Side-chain replacements in a minibinder against RimM

The target was the PRC barrel domain of ribosome maturation factor RimM from Clostridioides difficile.

Target sequence: EGEFFIADMIGMEVLTVDGKYVGILEDVLQYSANDVYVVKGEEDKEFMIPAIKKFVPTIDIDERKMIIDPIKGM

Starting binder sequence: SRRRMLSGLFEFQDRARLAFRAGRVSRRDFNRVKDAYDEEMEKIHAAYFTGVSDEEFAAIYRRFVDKLAEAAAGSRLLRELVEPLR

Here is the predicted structure of the unmutated complex.
């Protein structure tokens, strides 16, 4: 249940915790410290986001949505 | 490019953790670098959502590397791992 198959994750819609669209999960880079999610956004923007709970609180495989916390204004 | 800068940081994190696991870096020196890395990566993450320019992003990256170098001062191995990021 905590396992995610990378191939099943590619193409997931990526949104912020308040529902703002960010982009599409294009790739998952596997590092020993943590995975990195590569998200392709609008206007060819690219986001490389460490797969840690603080940045990525939710991954919903059934709805095919990944939720990112922007941590604005920290 | 942003990709090259970020990939270098991710590789640094990996190499630092592997060096610590291998006993080549003290817990104190590793924790200093880890704390700096985690703090500065939060700023990278936040910058994605503020619409920063490539120039502004590069400035954030340079500060990140400077903070890593400061944190790595006590370990020759960690300082060597920071150098390719410059």

All structures and outcomes here were computed, not measured by experiment.

The first variant, M41->L in the binder's second helix, looked like a wash in the prediction. Leucine lay against target P50 and F55 just as methionine had, so either hydrophobic side chain seemed to suit that patch. The starting design remained the parent sequence.

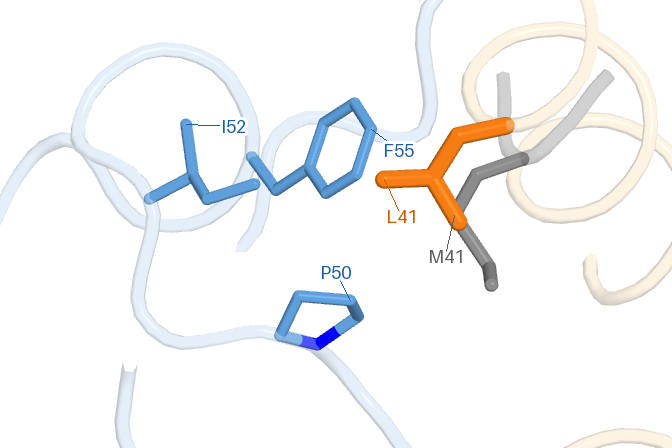
M41->L beside target P50, I52 and F55, with the old side chain gray, the new one orange and target residues blue. Only one of the repeated predictions is pictured each time, with dashes for its possible hydrogen bonds; a bond that most other predictions lack is treated as absent in the text.

Next came E42->Y with H45->M, and predicted affinity fell sharply. Tyrosine still touched target K54 but could not replace the glutamate's salt bridge to it. Methionine gave up the histidine's hydrogen bond to the target D69 backbone and its packing against I49, P70 and I71. Either loss could have mattered, and the pair was dropped.

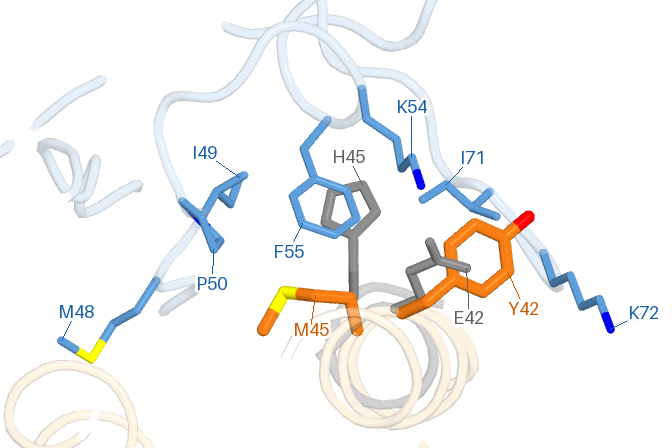
H45->M and E42->Y near target I49, P50, K54, F55 and I71.

When the binder took on F10->Y and H45->Y, its modelled engagement was badly impaired. Both tyrosines kept the old contacts and added backbone hydrogen bonds, to target M48 and F55 respectively. Elsewhere, binder D14 loosened its hold on target S32 and A33, and binder M41 left target F55. These mixed changes did not readily explain so large a drop.

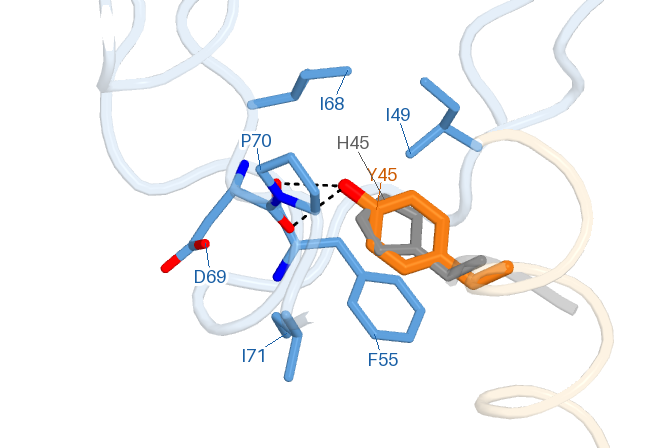
H45->Y among target I49, F55, D69, P70 and I71.

With E42->Y and K43->M installed, the variant was predicted to be a far inferior binder. It could not be placed reliably on the target. In the parent sequence, K43 had no stable contact while E42 paired with target K54, making the lost charge at 42 the likelier, though unproven, cause.

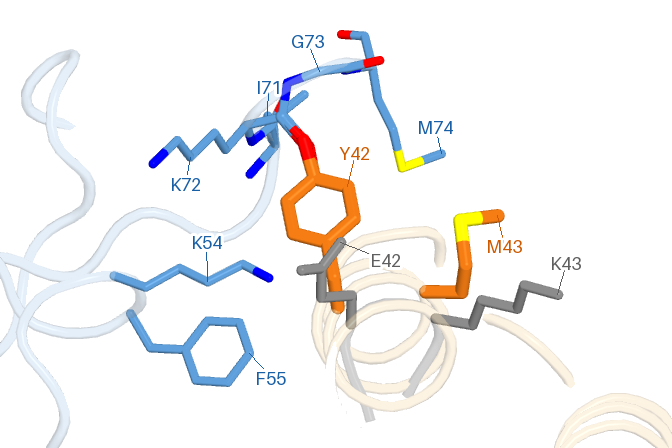
E42->Y and K43->M with target K54, F55, I71 and M74.

Introducing M41->I and E42->W gave a steep decline in predicted binding, again without a trustworthy pose. Tryptophan removed the acidic partner of target K54, while the branched isoleucine may have fitted poorly in the helix beside target P50 and F55. Their effects could not be separated.

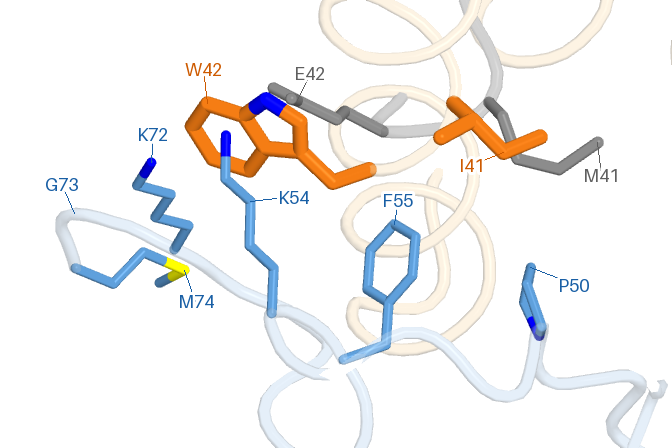
E42->W and M41->I with target P50, K54, F55 and M74.

The variant carrying H45->K and F49->V looked like a long step backward in the model, and its placement was uncertain. The original rings had covered a largely hydrophobic target surface including F47, I49, I68 and P70. A charged lysine and a small valine plausibly made poor substitutes there.

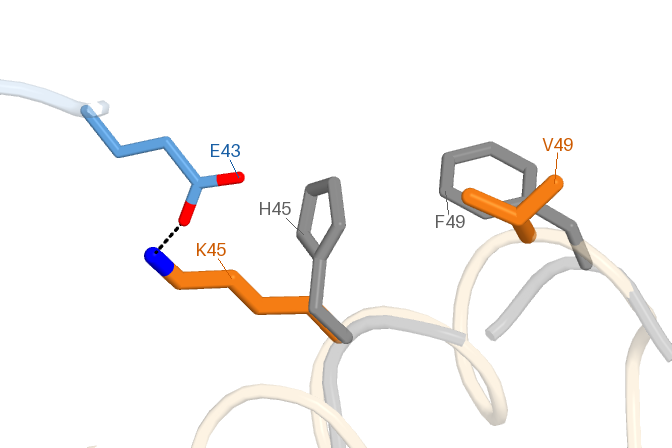
H45->K and F49->V with target E43, the old binder superimposed on the new pose.

D14->Q and E42->F followed, and computed affinity worsened greatly. No dependable complex emerged. Binder D14 had hydrogen-bonded to target S32 and the backbone of the S32–A33 loop, so this pair may have removed a polar anchor from each of the contacting helices.

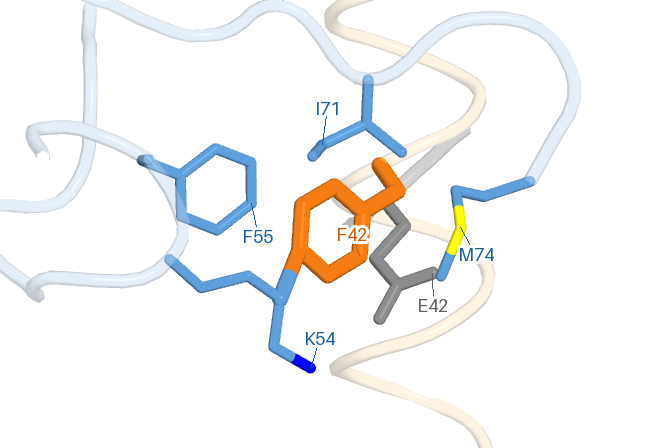
E42->F with target K54, F55, I71 and M74.

Once the binder carried D14->E and Y48->M, its expected engagement was severely weakened, with no convincing pose. Glutamate kept the charge but may have been too long for the target's S32 loop. Methionine could not reproduce the tyrosine's hydrogen bond to the backbone of target M48.

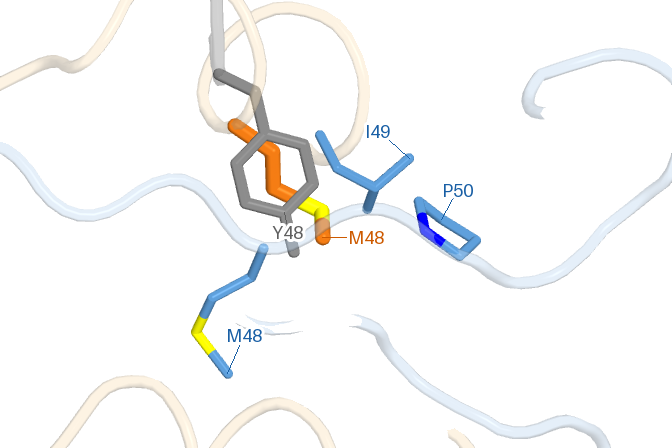
Binder Y48->M with target M48, I49 and P50, the old binder overlaid on the new pose.

With D14->Q and H45->F in place, the design came out as a much poorer predicted binder. Its position was too uncertain to read contacts from. Phenylalanine lacked the ring nitrogens for bonding to the target D69 backbone, and glutamine changed both charge and reach beside target S32, so either could have contributed.

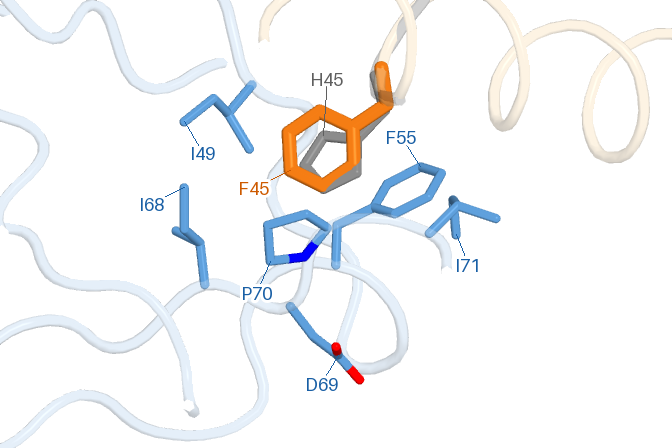
H45->F with target I49, F55, D69 and P70.

Combining E42->W and H45->M produced a decline in modelled binding. Tryptophan touched only target F55, and methionine rested on target P50, F55 and P70. The salt bridge to target K54 and the hydrogen bond to D69 were gone, suggesting that hydrophobic contact alone did not compensate. The parent sequence was still the starting design.

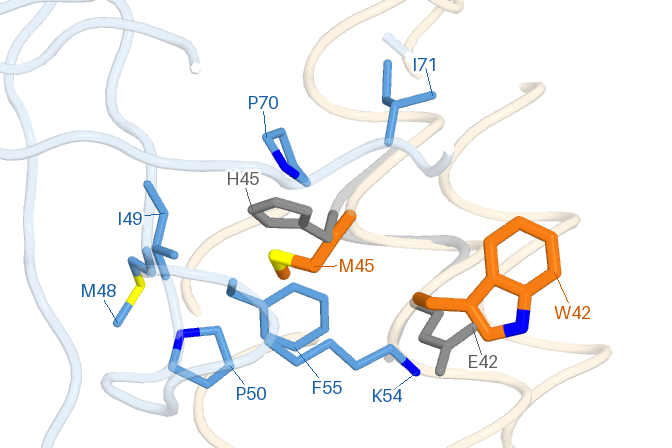
H45->M and E42->W near target P50, K54, F55 and P70.

The S7->L and L18->R variant looked like an improvement in the prediction. Both original residues, on the first helix, had only grazed the target. Leucine 7 now packed against target M48, joining binder L6 and F10 around that hydrophobic side chain, and arginine 18 reached target S32 in the polar loop. Each seemed better matched to its surroundings, though neither was tested alone. Both entered the parent sequence.

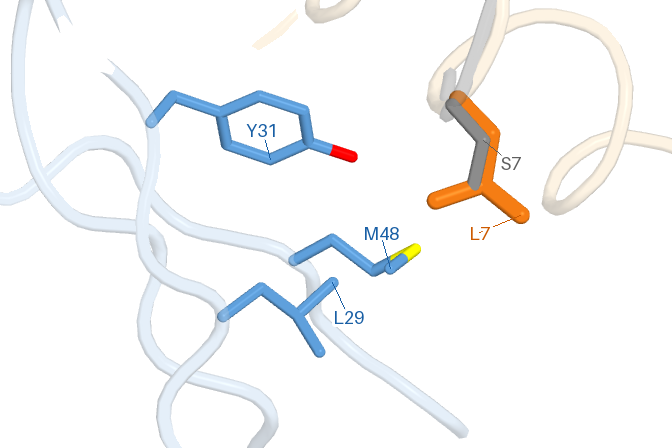
S7->L beside target L29, Y31 and M48.

On that background came R17->T, and predicted affinity improved. Arginine had lain across target S32 and A33, whereas threonine touched only A33. Binder R21 gained a hydrogen bond to the target S32 backbone, while the backbone of binder D14 lost one to that serine. The smaller side chain perhaps let the loop settle toward R21. T17 was carried forward.

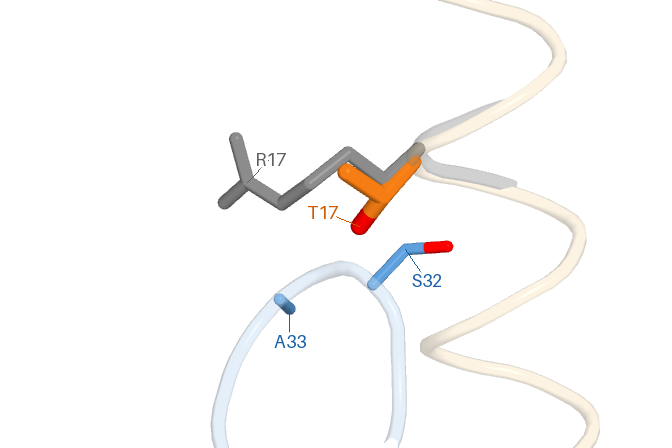
R17->T beside target S32 and A33.

When the new parent sequence took on L6->V and F10->W, its computed engagement was greatly impaired. Valine still reached target M48, but tryptophan traded M48 for P50 while staying on target Y31 and V36. Binder M41 lost its contacts with target P50 and F55. The larger ring may have crowded the middle of the interface, although valine could have shared the blame.

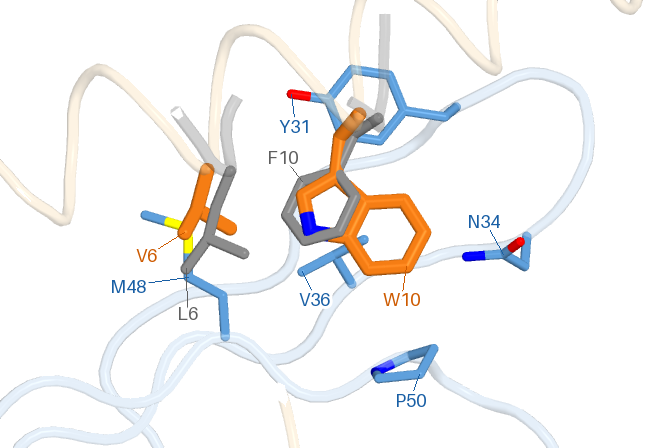
F10->W and L6->V among target Y31, V36, M48 and P50.

With M5->K and Y48->Q installed, the variant was predicted to be a superior binder. Glutamine kept the tyrosine's hydrogen bond to the target M48 backbone and its contact with F47, while giving up packing on M48. The polar group therefore seemed more important than the ring. Binder F49 also picked up target I49, and binder T50 reached target K72. Position 5 had no lasting contact before or after, but lysine might have suited an exposed helix surface, so the credit could not be assigned. Both replacements joined the parent sequence.

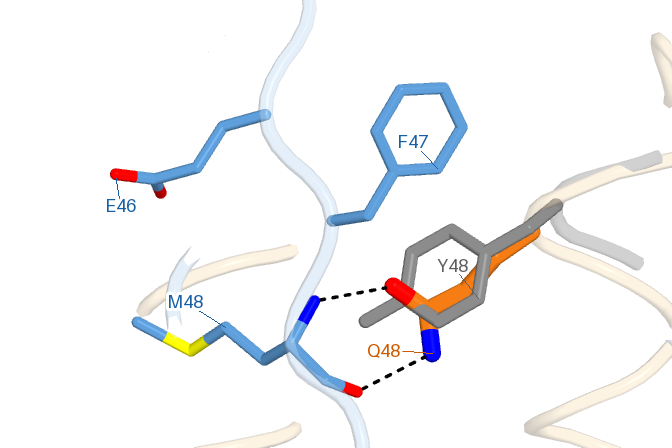
Binder Y48->Q beside target E46, F47 and M48.

Introducing H45->Y alone gave no real shift in predicted binding. Tyrosine preserved the histidine's packing and its hydrogen bond to the target D69 backbone, and it reached target P50 as binder M41 lost target F55. A ring with a hydrogen-bond donor thus appeared sufficient here. That cast suspicion on F10->Y, or the combination, in the earlier double-tyrosine variant, although the background differed. Histidine was retained.

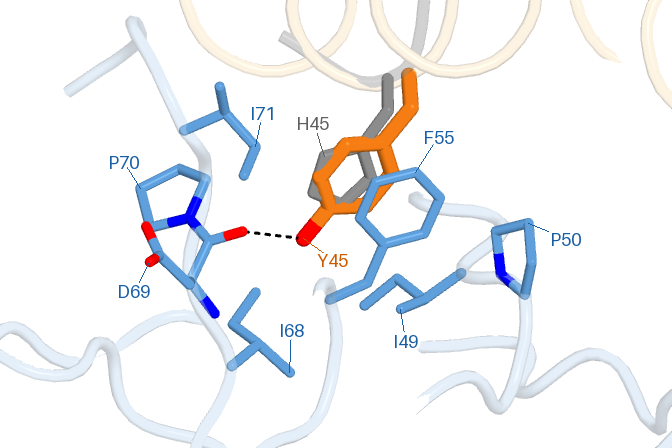
H45->Y among target I49, P50, F55, D69 and I71.

The A46->D variant looked about even with the parent sequence in the model. Alanine had only brushed target P70 and I71. Aspartate met target K72 without forming a salt bridge, and binder T50 lost that same lysine, apparently a neutral trade. Alanine stayed.

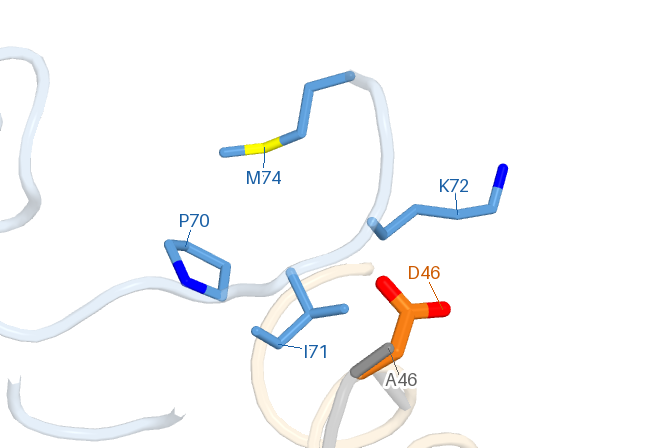
A46->D near target P70, I71, K72 and M74.

Then came R28->A with S75->D, and computed affinity was essentially maintained. Neither position, one in the second helix and one in a loop, engaged the target before or after. Small rearrangements at binder R18 and E42 brought no net benefit, and the pair was not kept.

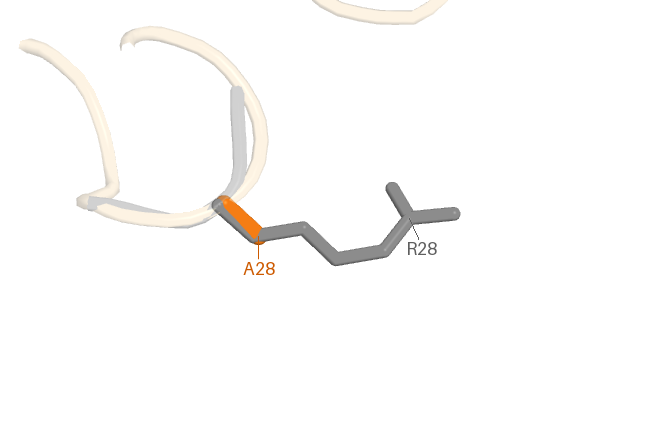
R28->A, with no target residue near enough to draw.

With the binder carrying R3->K and Q13->S, its expected engagement was preserved. Lysine maintained the salt bridge to target E46 and the packing on M48, suggesting that either long, basic side chain would serve. Serine nearly lost the glutamine's contact with target A33, at little apparent cost. The parent sequence stood.

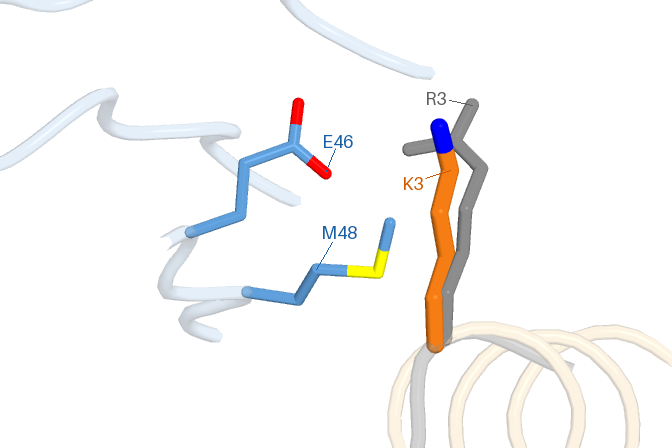
R3->K beside target E46 and M48.

With Q13->H and R63->E in place, the variant was predicted to be a roughly equivalent binder. Histidine only skimmed target A33 and N34, where glutamine had packed on A33, again suggesting a tolerant position. Residue 63, on the third helix, made no consistent contact with either charge. Neither replacement was adopted.

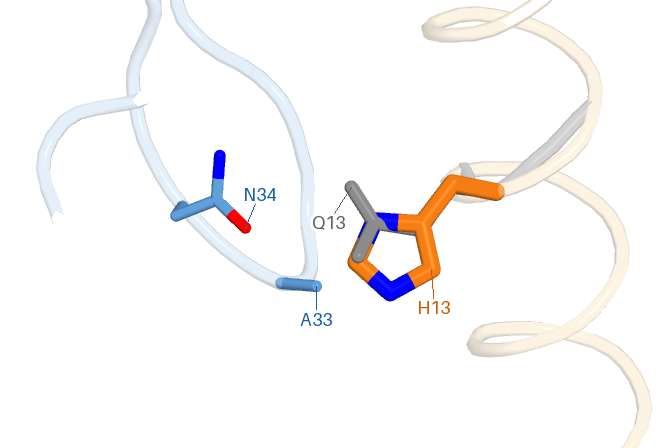
Q13->H beside target A33 and N34.

The best design carried M5->K, S7->L, R17->T, L18->R and Y48->Q, and it was predicted to bind far better than the start, with a confidently modelled interface.

Final binder sequence: SRRRKLLGLFEFQDRATRAFRAGRVSRRDFNRVKDAYDEEMEKIHAAQFTGVSDEEFAAIYRRFVDKLAEAAAGSRLLRELVEPLR

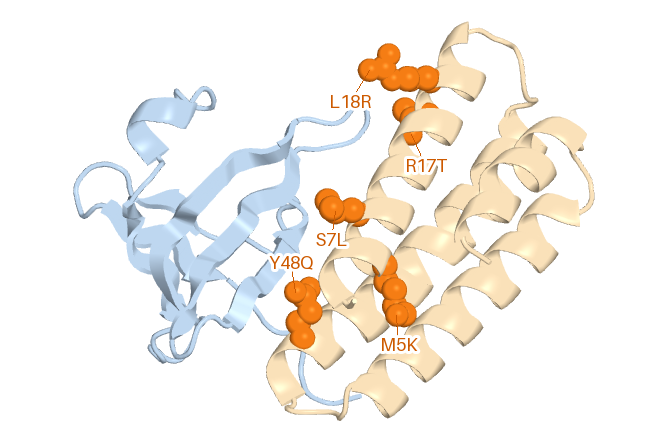
The final complex, with the target pale blue, the binder pale orange and the side chains that differ from the start as orange spheres.

Taken together, the predictions favored a hydrophobic center held by well-placed polar groups. On the binder's first helix, that meant a basic residue at 3 facing target E46, with leucines at 6 and 7 and phenylalanine at 10 around target M48. The target's S32 loop was best served by aspartate at 14, a compact threonine at 17 and arginines at 18 and 21. On the second helix, the models favored methionine or leucine at 41 against target P50 and F55, glutamate at 42 for target K54, and histidine or tyrosine at 45 to bond with the target D69 backbone. Glutamine at 48 supplied the hydrogen bond to the target M48 backbone, and phenylalanine at 49 covered target F47, I49, I68 and P70.

The predictions argued against aromatics at binder position 42, larger rings at 10, longer side chains at 14, and methionine, lysine or phenylalanine at 45. Valine at 6 or 49, isoleucine at 41 and methionine at 48 were also suspect. All these warnings came from paired replacements, so they carried most weight where the pattern recurred, as it did whenever E42 or D14 was replaced.